Editing an antibody Fv against a Bacillales glycosyl transferase

The starting design is a 225-residue antibody Fv that sits across the N-terminal loop of its target, a glycosyl transferase from Bacillales, with its light chain also resting on a neighbouring helical surface. All structures and binding changes here are computer predictions, not lab measurements.

Target sequence: MEVRLFYRTQRDLATALNQLVDAYWQEEIKEDELIEGIKSMYEHNQEKLIKNNEFTKVVQQQSGKRRLAIVGKILEKEIG

Starting design: VH: QVQLQESGPGLVKPSQTLSLTCSFSGFSLSTSGVAVGWIRQPSGKGLEWLAYIYYDDDKYYNPSLKSRLTISKDTSKNQVSLKITSVTAADTAVYFCARLGSLSFTYWGQGTLVTVSS VL: DIQMTQSTSSLSASVGDRVTITCRASQRIKSYLAWYQQKPGKAVKLLIYYASRLHSGVPSRFSGSGSGTDYTLTISSLQQEDFATYFCQQNLRPNFTFGQGTKLEIK

Predicted complex (target, then binder):
Amino acid sequence: MEVRLFYRTQRDLATALNQLVDAYWQEEIKEDELIEGIKSMYEHNQEKLIKNNEFTKVVQQQSGKRRLAIVGKILEKEIG
Amino acid sequence: QVQLQESGPGLVKPSQTLSLTCSFSGFSLSTSGVAVGWIRQPSGKGLEWLAYIYYDDDKYYNPSLKSRLTISKDTSKNQVSLKITSVTAADTAVYFCARLGSLSFTYWGQGTLVTVSS
Amino acid sequence: DIQMTQSTSSLSASVGDRVTITCRASQRIKSYLAWYQQKPGKAVKLLIYYASRLHSGVPSRFSGSGSGTDYTLTISSLQQEDFATYFCQQNLRPNFTFGQGTKLEIK
Repeated sequence: MEVRLFYRTQRDLATALNQLVDAYWQEEIKEDELIEGIKSMYEHNQEKLIKNNEFTKVVQQQSGKRRLAIVGKILEKEIG
Repeated sequence: QVQLQESGPGLVKPSQTLSLTCSFSGFSLSTSGVAVGWIRQPSGKGLEWLAYIYYDDDKYYNPSLKSRLTISKDTSKNQVSLKITSVTAADTAVYFCARLGSLSFTYWGQGTLVTVSS
Repeated sequence: DIQMTQSTSSLSASVGDRVTITCRASQRIKSYLAWYQQKPGKAVKLLIYYASRLHSGVPSRFSGSGSGTDYTLTISSLQQEDFATYFCQQNLRPNFTFGQGTKLEIK
């Protein structure tokens, strides 16, 4: 699964994030691929994903609590 | 199996528009996350990124050249094109196209020389 | 813009030597750095991405390391086919920038 570096909007970023997490849940990608994709999405798109120490409103609305629990745990461990 | 091939005019006169085409095989620009970009190299010099275009038509240009550059794609033909307006001798270079993957330019063409000369 | 500097423009070494090529970024790039090999008349080849990850099909004698602003490419045992020019490139920001290149010449 190819993850693009830069996303134009928070909506596009959330769509890609959801596809990546869903692919992991469907066992289409391994945990290593999930971790690397999430790191890249954050580090290239920072304020589209996290602003003021919270996920952006668009990402919260589109991705939902279950996906963002996984994403948040990965980012806490790998970034910081 | 991924292959990219540049084609261009070889010689262009100053002030004209340089048009380049990248034809590729082994992947599709309809695939999510995929982009194709252009890089150039003047003789004996380093590499300079020009532009890239994503599968969804999102475009990025080198800011120092942005006013002169237009990138476009034809997904059905597996082609990406670059136009450079108002060329000068400074635009003489070998021009490469390359596939941009998740973290790098993973596959490159062999390049095509374009000379700007009166 | 993030400037990428390869302070050594050319380097001579013998087959079997350990060779290190350096690259410095003008600001922190968080390991979003790639290394490329260019030979005359051939397509440019990706060697290393994300500072230290070996691209598929690249010989294991190539390795990358570094963090922050300082990065290196190492060839652990130089082979005749490694005569080439090597470029670093950052892809943290959309305006991709390359180092000037280091030409490796084999004695």

Binder residues carry H: for the heavy chain or L: for the light chain, and target residues have no prefix. Numbering is sequential along each chain.

On the target's loop, H:Asp56 forms a salt bridge with Arg4, though it lies near the like-charged Asp12, and H:Asp58 pairs with Arg4 and Arg8. H:Tyr54 lies against Arg4, while H:Arg99 and H:Ser102 hold Glu2. H:Tyr60, L:Asn91, L:Pro94 and L:Phe96 gather around the hydrophobic Leu5 and Phe6. On the helical surface, L:Tyr32 hydrogen-bonds to Glu43 and L:Tyr50 to Lys39, and L:Arg53 pairs with Glu36.

The first candidate has proline in place of H:Ser32, a CDR-H1 residue that only grazes Glu2. The variant is predicted to engage the target about as strongly as the starting design, which remains the running best. Proline grazes Glu2 too, suggesting that the serine hydroxyl contributes little here.

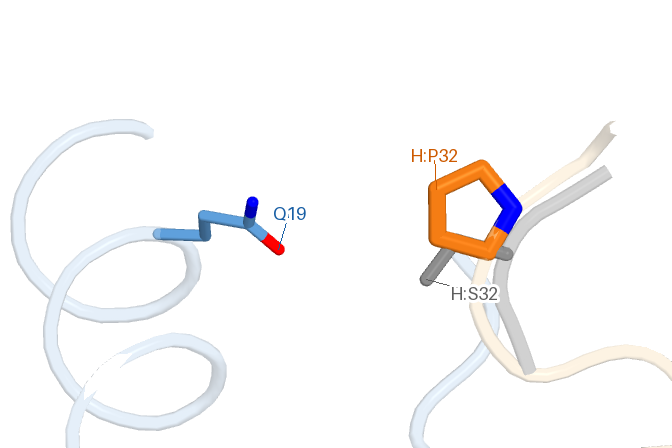
Proline in place of H:Ser32 near Gln19, with the old side chain gray, the new one orange and the target's residues blue. Each close-up shows one of several predicted models, with close polar atoms joined by dashes; only those that persist from model to model count as bonds in the text.

The next has tyrosine in place of L:Leu92, which brushes Phe6, Glu43 and His44 from CDR-L3. In silico, affinity improves, and this becomes the running best. Tyrosine keeps those light contacts and extends to Gln46, while H:Tyr55 settles against Arg4. The longer side chain, with its polar tip, may suit this polar edge of the site.

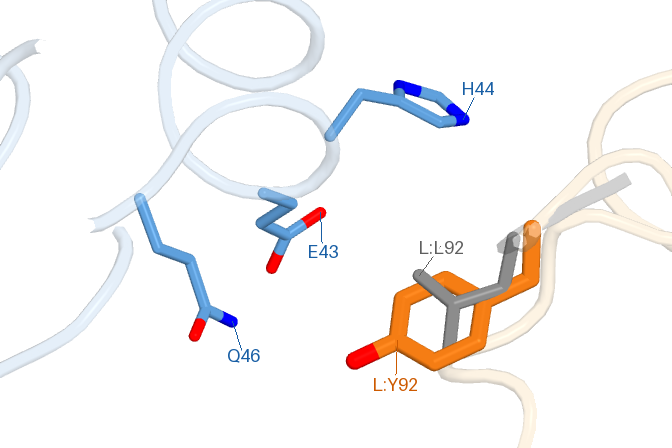
Tyrosine in place of L:Leu92, with Glu43, His44 and Gln46.

Another candidate combines isoleucine in place of H:Ser32, serine in place of L:Asn91 and valine in place of L:Phe96. H:Ser32 skims Glu2 and Gln19, L:Asn91 rests on Leu5 and makes a backbone hydrogen bond to His44, and L:Phe96 covers Leu5 and Phe6. Computed scoring places it far below the running best. No reliable pose emerges, but shrinking both light-chain residues plausibly leaves Leu5 and Phe6 poorly covered.

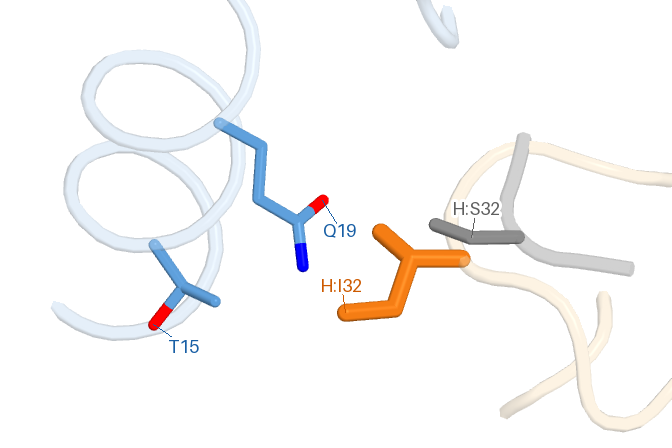
Isoleucine in place of H:Ser32, with Thr15 and Gln19.

Next come proline in place of H:Val34, glycine in place of H:Tyr54 and arginine in place of H:Ser102. The valine leans on Glu2, the serine hydrogen-bonds to it, and the tyrosine lies against Arg4. The modelled bond with the target is far weaker than in the running best. The binder cannot be placed with confidence; disturbing the partners of Glu2 and Arg4 together is a possible cause.

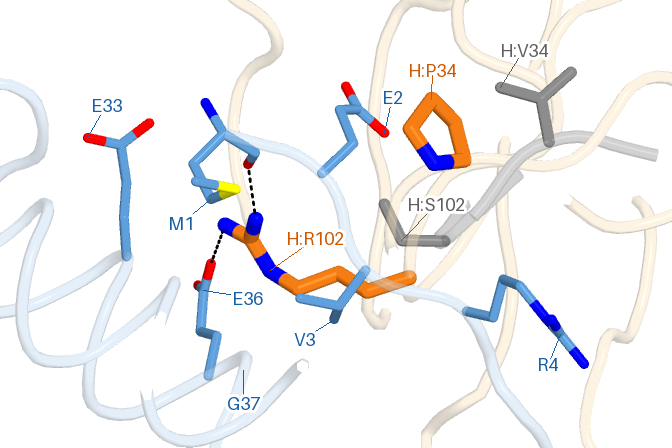
Arginine in place of H:Ser102 and proline in place of H:Val34, with Met1 through Arg4, Glu33, Glu36 and Gly37.

In CDR-L3, a candidate has glycine in place of L:Asn91, isoleucine in place of L:Pro94 and histidine in place of L:Asn95. L:Asn91 meets Leu5 and His44, L:Pro94 meets Phe6, and L:Asn95 has no lasting target contact. With these edits, the binder is expected to bind far less avidly than the running best. Its pose is uncertain, but adding a glycine and removing a proline could loosen the loop.

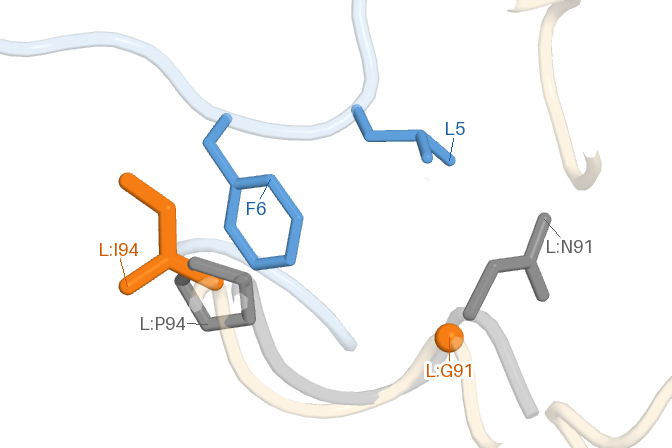
Glycine in place of L:Asn91 and isoleucine in place of L:Pro94, with Leu5 and Phe6.

Lysine in place of L:Arg93 changes a residue that only skims Phe6. This variant is predicted to engage the target about as strongly as the running best and is not kept. Lysine preserves both the faint contact and the positive charge, which probably explains the tolerance.

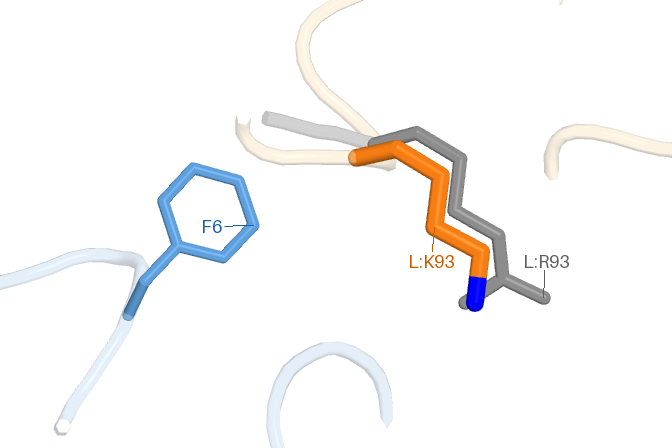
Lysine in place of L:Arg93, with Phe6.

Phenylalanine in place of L:Tyr32 removes the hydroxyl from a CDR-L1 residue that hydrogen-bonds to Glu43 and lies against Glu43 and His44. In silico, affinity is on par with the running best, so tyrosine stays. The new ring loses the hydrogen bond but also covers Lys39 and Ser40. Elsewhere, H:Tyr54 bonds to the Leu5 backbone, H:Asp56 pairs with Arg8 and H:Tyr60 meets Phe6, while H:Tyr55, L:Asn91 and L:Phe96 lose some packing. These shifts may roughly cancel.

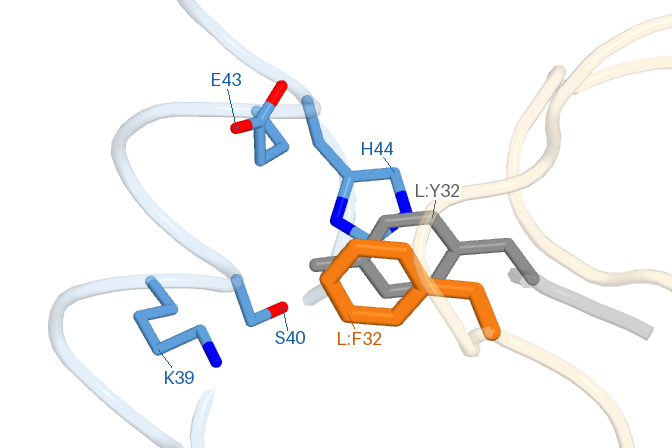
Phenylalanine in place of L:Tyr32, with Lys39, Ser40, Glu43 and His44.

Valine in place of L:Tyr92 alters the residue that brushes Phe6, Glu43, His44 and Gln46. Computed scoring puts it far below the running best, with no dependable pose. Since leucine serves here and tyrosine does better, valine may be too short, or its branching near the backbone may distort the loop. Such light contacts do not by themselves explain so large a drop.

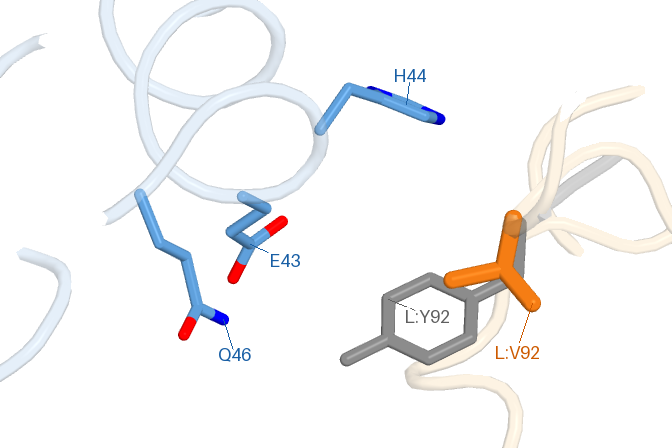
Valine in place of L:Tyr92, with Glu43, His44 and Gln46.

The next edit is proline in place of H:Asp58, which lies against Arg4 and Arg8 and forms salt bridges with both. The predicted bond with the target is weaker than in the running best. Proline still touches Arg8, but the salt bridges go and H:Tyr55 leaves Arg4. The lost negative charge is the likely cost, though proline may also strain CDR-H2.

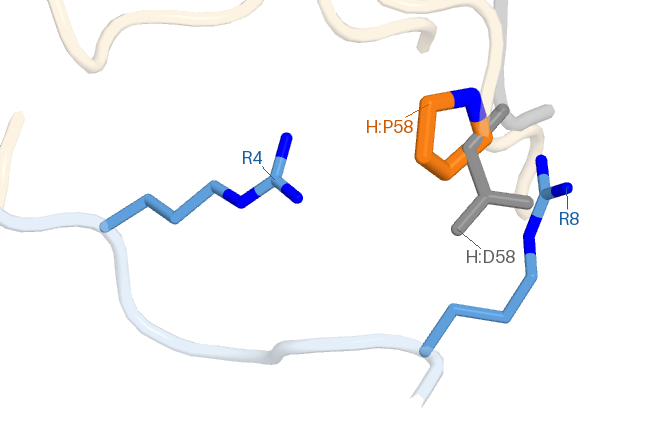
Proline in place of H:Asp58, with Arg4 and Arg8.

Isoleucine in place of H:Leu100 reshapes a CDR-H3 side chain that just reaches Leu5. By prediction, the binder may well bind less avidly than the running best. Isoleucine makes no consistent target contact, and H:Tyr55 slips off Arg4 as H:Tyr60 closes on Phe6. The two side chains are equal in size, so shape seems to matter here.

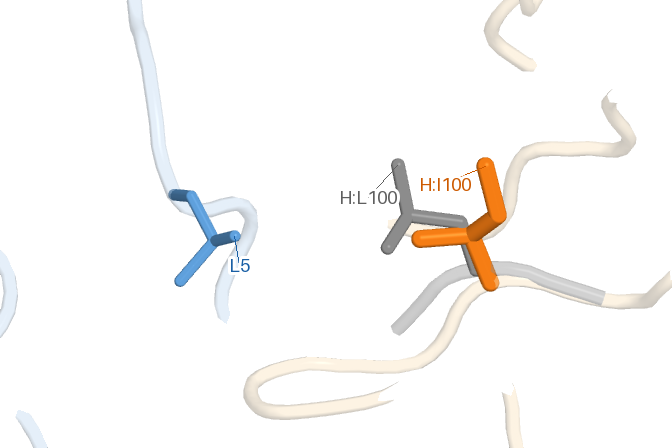
Isoleucine in place of H:Leu100, with Leu5.

Another candidate has arginine in place of H:Tyr54, threonine in place of H:Asp58 and glutamine in place of L:Arg93. The old residues respectively rest on Arg4, pair with Arg4 and Arg8, and skim Phe6. It is predicted to engage the target far less strongly than the running best. No trustworthy pose results, but adding a positive charge and removing a negative one beside two target arginines probably creates repulsion.

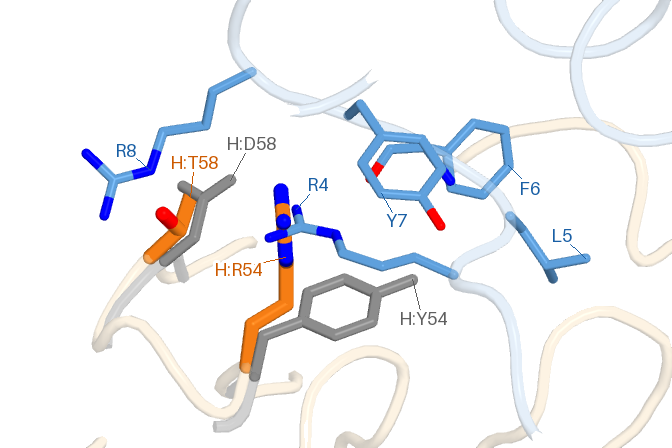
Arginine in place of H:Tyr54 and threonine in place of H:Asp58, laid onto the earlier design's pose, with Arg4 through Arg8.

Tryptophan in place of H:Tyr60 enlarges a CDR-H2 ring that, in the running best, only grazes Arg4 and Phe6. In silico, affinity improves greatly, and this candidate becomes the running best. Tryptophan presses on Phe6 and Arg8, and H:Ser32 gains a backbone hydrogen bond to Arg4 as H:Tyr55 loses its packing there. The broad indole likely suits both the aromatic ring of Phe6 and the flat, charged end of Arg8.

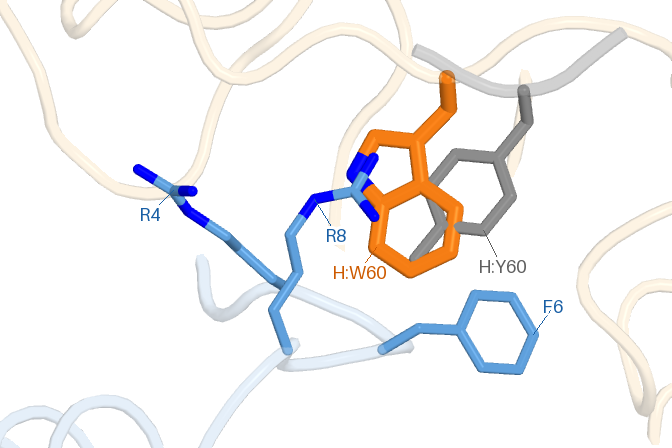
Tryptophan in place of H:Tyr60, with Arg4, Phe6 and Arg8.

Next are tyrosine in place of H:Trp60, asparagine in place of L:Ser31 and leucine in place of L:Tyr92. H:Trp60 covers Phe6 and Arg8, L:Ser31 has no regular target contact, and L:Tyr92 brushes Phe6, Glu43, His44 and Gln46. Computed scoring places the candidate far below the running best. H:Tyr60 rests on Phe6 and bonds to its backbone but misses Arg8, L:Leu92 misses Gln46, and the H:Ser32 bond to Arg4 disappears. Undoing both earlier gains probably accounts for the drop.

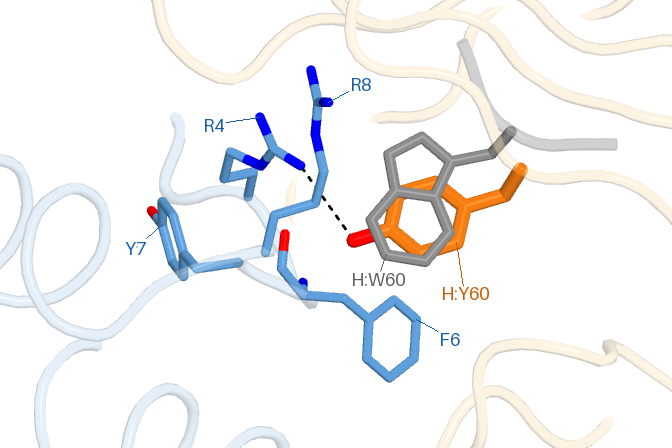
Tyrosine in place of H:Trp60, with Arg4, Phe6, Tyr7 and Arg8.

The following candidate has tyrosine in place of H:Leu103, glutamate in place of L:Pro94 and leucine in place of L:Phe96. H:Leu103 makes no sustained target contact, L:Pro94 sits on Phe6, and L:Phe96 covers Leu5 and Phe6. The modelled bond with the target is stronger, and all three edits join the running best. H:Tyr103 just reaches Glu36, L:Glu94 still sits on Phe6, and L:Leu96 touches Leu5 and Phe6 only lightly, while H:Leu100 closes on Leu5. Repacking around Leu5 may help, but no single edit can be credited.

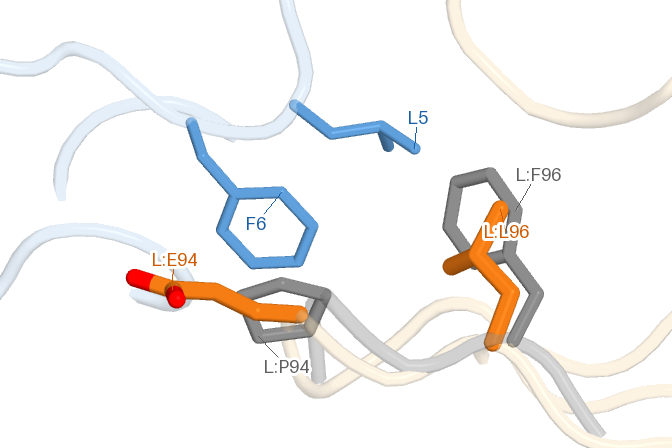
Leucine in place of L:Phe96 and glutamate in place of L:Pro94, with Leu5 and Phe6.

Glutamine in place of H:Tyr54 exchanges the ring lying against Arg4 for a flexible amide. With this edit, the binder is expected to bind less avidly than the running best. Glutamine still meets Arg4, H:Tyr55 joins it and H:Asp58 rests on Arg8, but H:Ser32 loses its bond to Arg4 and H:Val34 its packing on Glu2. The ring may help hold the target's loop against CDR-H1.

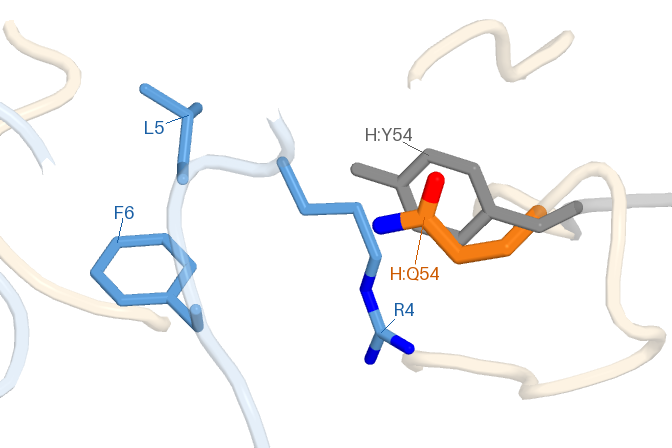
Glutamine in place of H:Tyr54, with Arg4, Leu5 and Phe6.

Glutamate in place of H:Tyr54 comes with tyrosine in place of L:Lys30 and glutamine in place of L:Arg93. Beforehand, H:Tyr54 lies on Arg4, L:Lys30 lies on Glu43, and L:Arg93 skims Phe6 and Glu43. The variant is predicted to engage the target far less strongly than the running best. H:Glu54 gains a salt bridge with Arg4, yet both light-chain positions lose Glu43, and H:Ser32, H:Val34 and H:Leu100 lose their holds on the target's loop. The new bridge apparently cannot offset losing the ring along with the positive charges near Glu43.

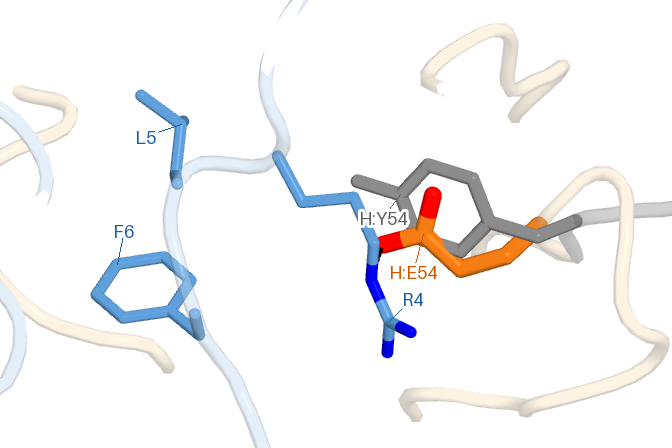
Glutamate in place of H:Tyr54, with Arg4, Leu5 and Phe6.

Another candidate has methionine in place of H:Ser32, phenylalanine in place of H:Tyr52 and arginine in place of H:Tyr54. H:Ser32 makes a backbone hydrogen bond to Arg4, H:Tyr52 grazes Phe6, and H:Tyr54 rests on Arg4. In silico, affinity declines sharply relative to the running best, and the pose is unresolved. Repulsion between the new arginine and Arg4 is plausible, though that edit is never tried alone.

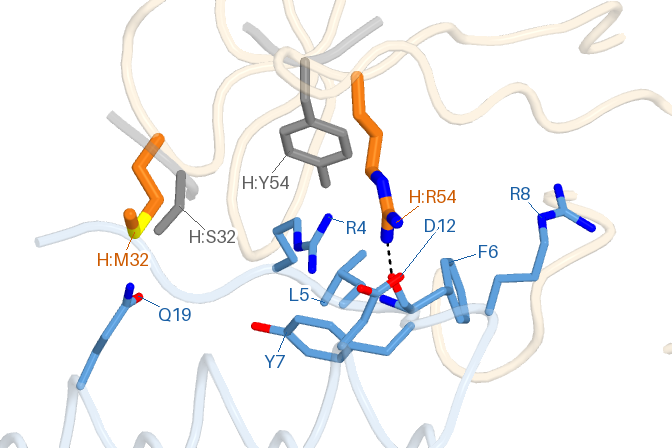
Arginine in place of H:Tyr54 and methionine in place of H:Ser32, with Arg4 through Arg8, Asp12 and Gln19.

The best design overall carries five changed residues: H:Trp60, H:Tyr103, L:Tyr92, L:Glu94 and L:Leu96. It is predicted to bind far better than the start. In its confidently modelled interface, H:Trp60 also lies against Tyr7, and H:Lys59 makes a backbone hydrogen bond to Arg8.

Final design: VH: QVQLQESGPGLVKPSQTLSLTCSFSGFSLSTSGVAVGWIRQPSGKGLEWLAYIYYDDDKWYNPSLKSRLTISKDTSKNQVSLKITSVTAADTAVYFCARLGSYSFTYWGQGTLVTVSS VL: DIQMTQSTSSLSASVGDRVTITCRASQRIKSYLAWYQQKPGKAVKLLIYYASRLHSGVPSRFSGSGSGTDYTLTISSLQQEDFATYFCQQNYRENLTFGQGTKLEIK

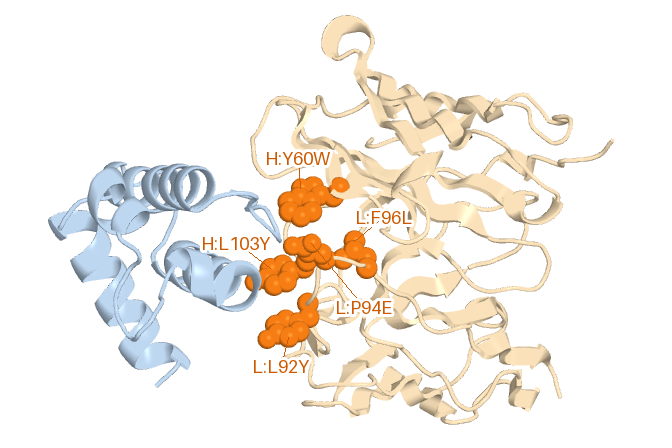
The whole final complex, with the target pale blue, the binder pale orange and the side chains that differ from the start as orange spheres.

The predictions favor a binder that grips the target from Glu2 to Arg8 and meets its arginines with both acids and aromatic rings. That means aspartates at H:56 and H:58, tyrosine at H:54 against Arg4 and, above all, tryptophan at H:60 across Phe6 to Arg8. H:Ser102 supplies hydrogen bonds to Glu2 and Val3, although it is never edited alone. Leu5 and Phe6 call for close packing, provided by H:Leu100, L:Asn91 and L:Glu94, with the edits at H:103, L:94 and L:96 supported only as a set. On the helical surface, the predictions favor tyrosine at L:92 and accept tyrosine or phenylalanine at L:32, while the basic L:Lys30 and L:Arg53 face Glu43 and Glu36.

The single edits to avoid are valine at L:92, proline at H:58, isoleucine at H:100 and glutamine at H:54. The predictions also disfavor every tested combination that removes the H:54 ring or shrinks L:Asn91, even the one that adds a salt bridge to Arg4.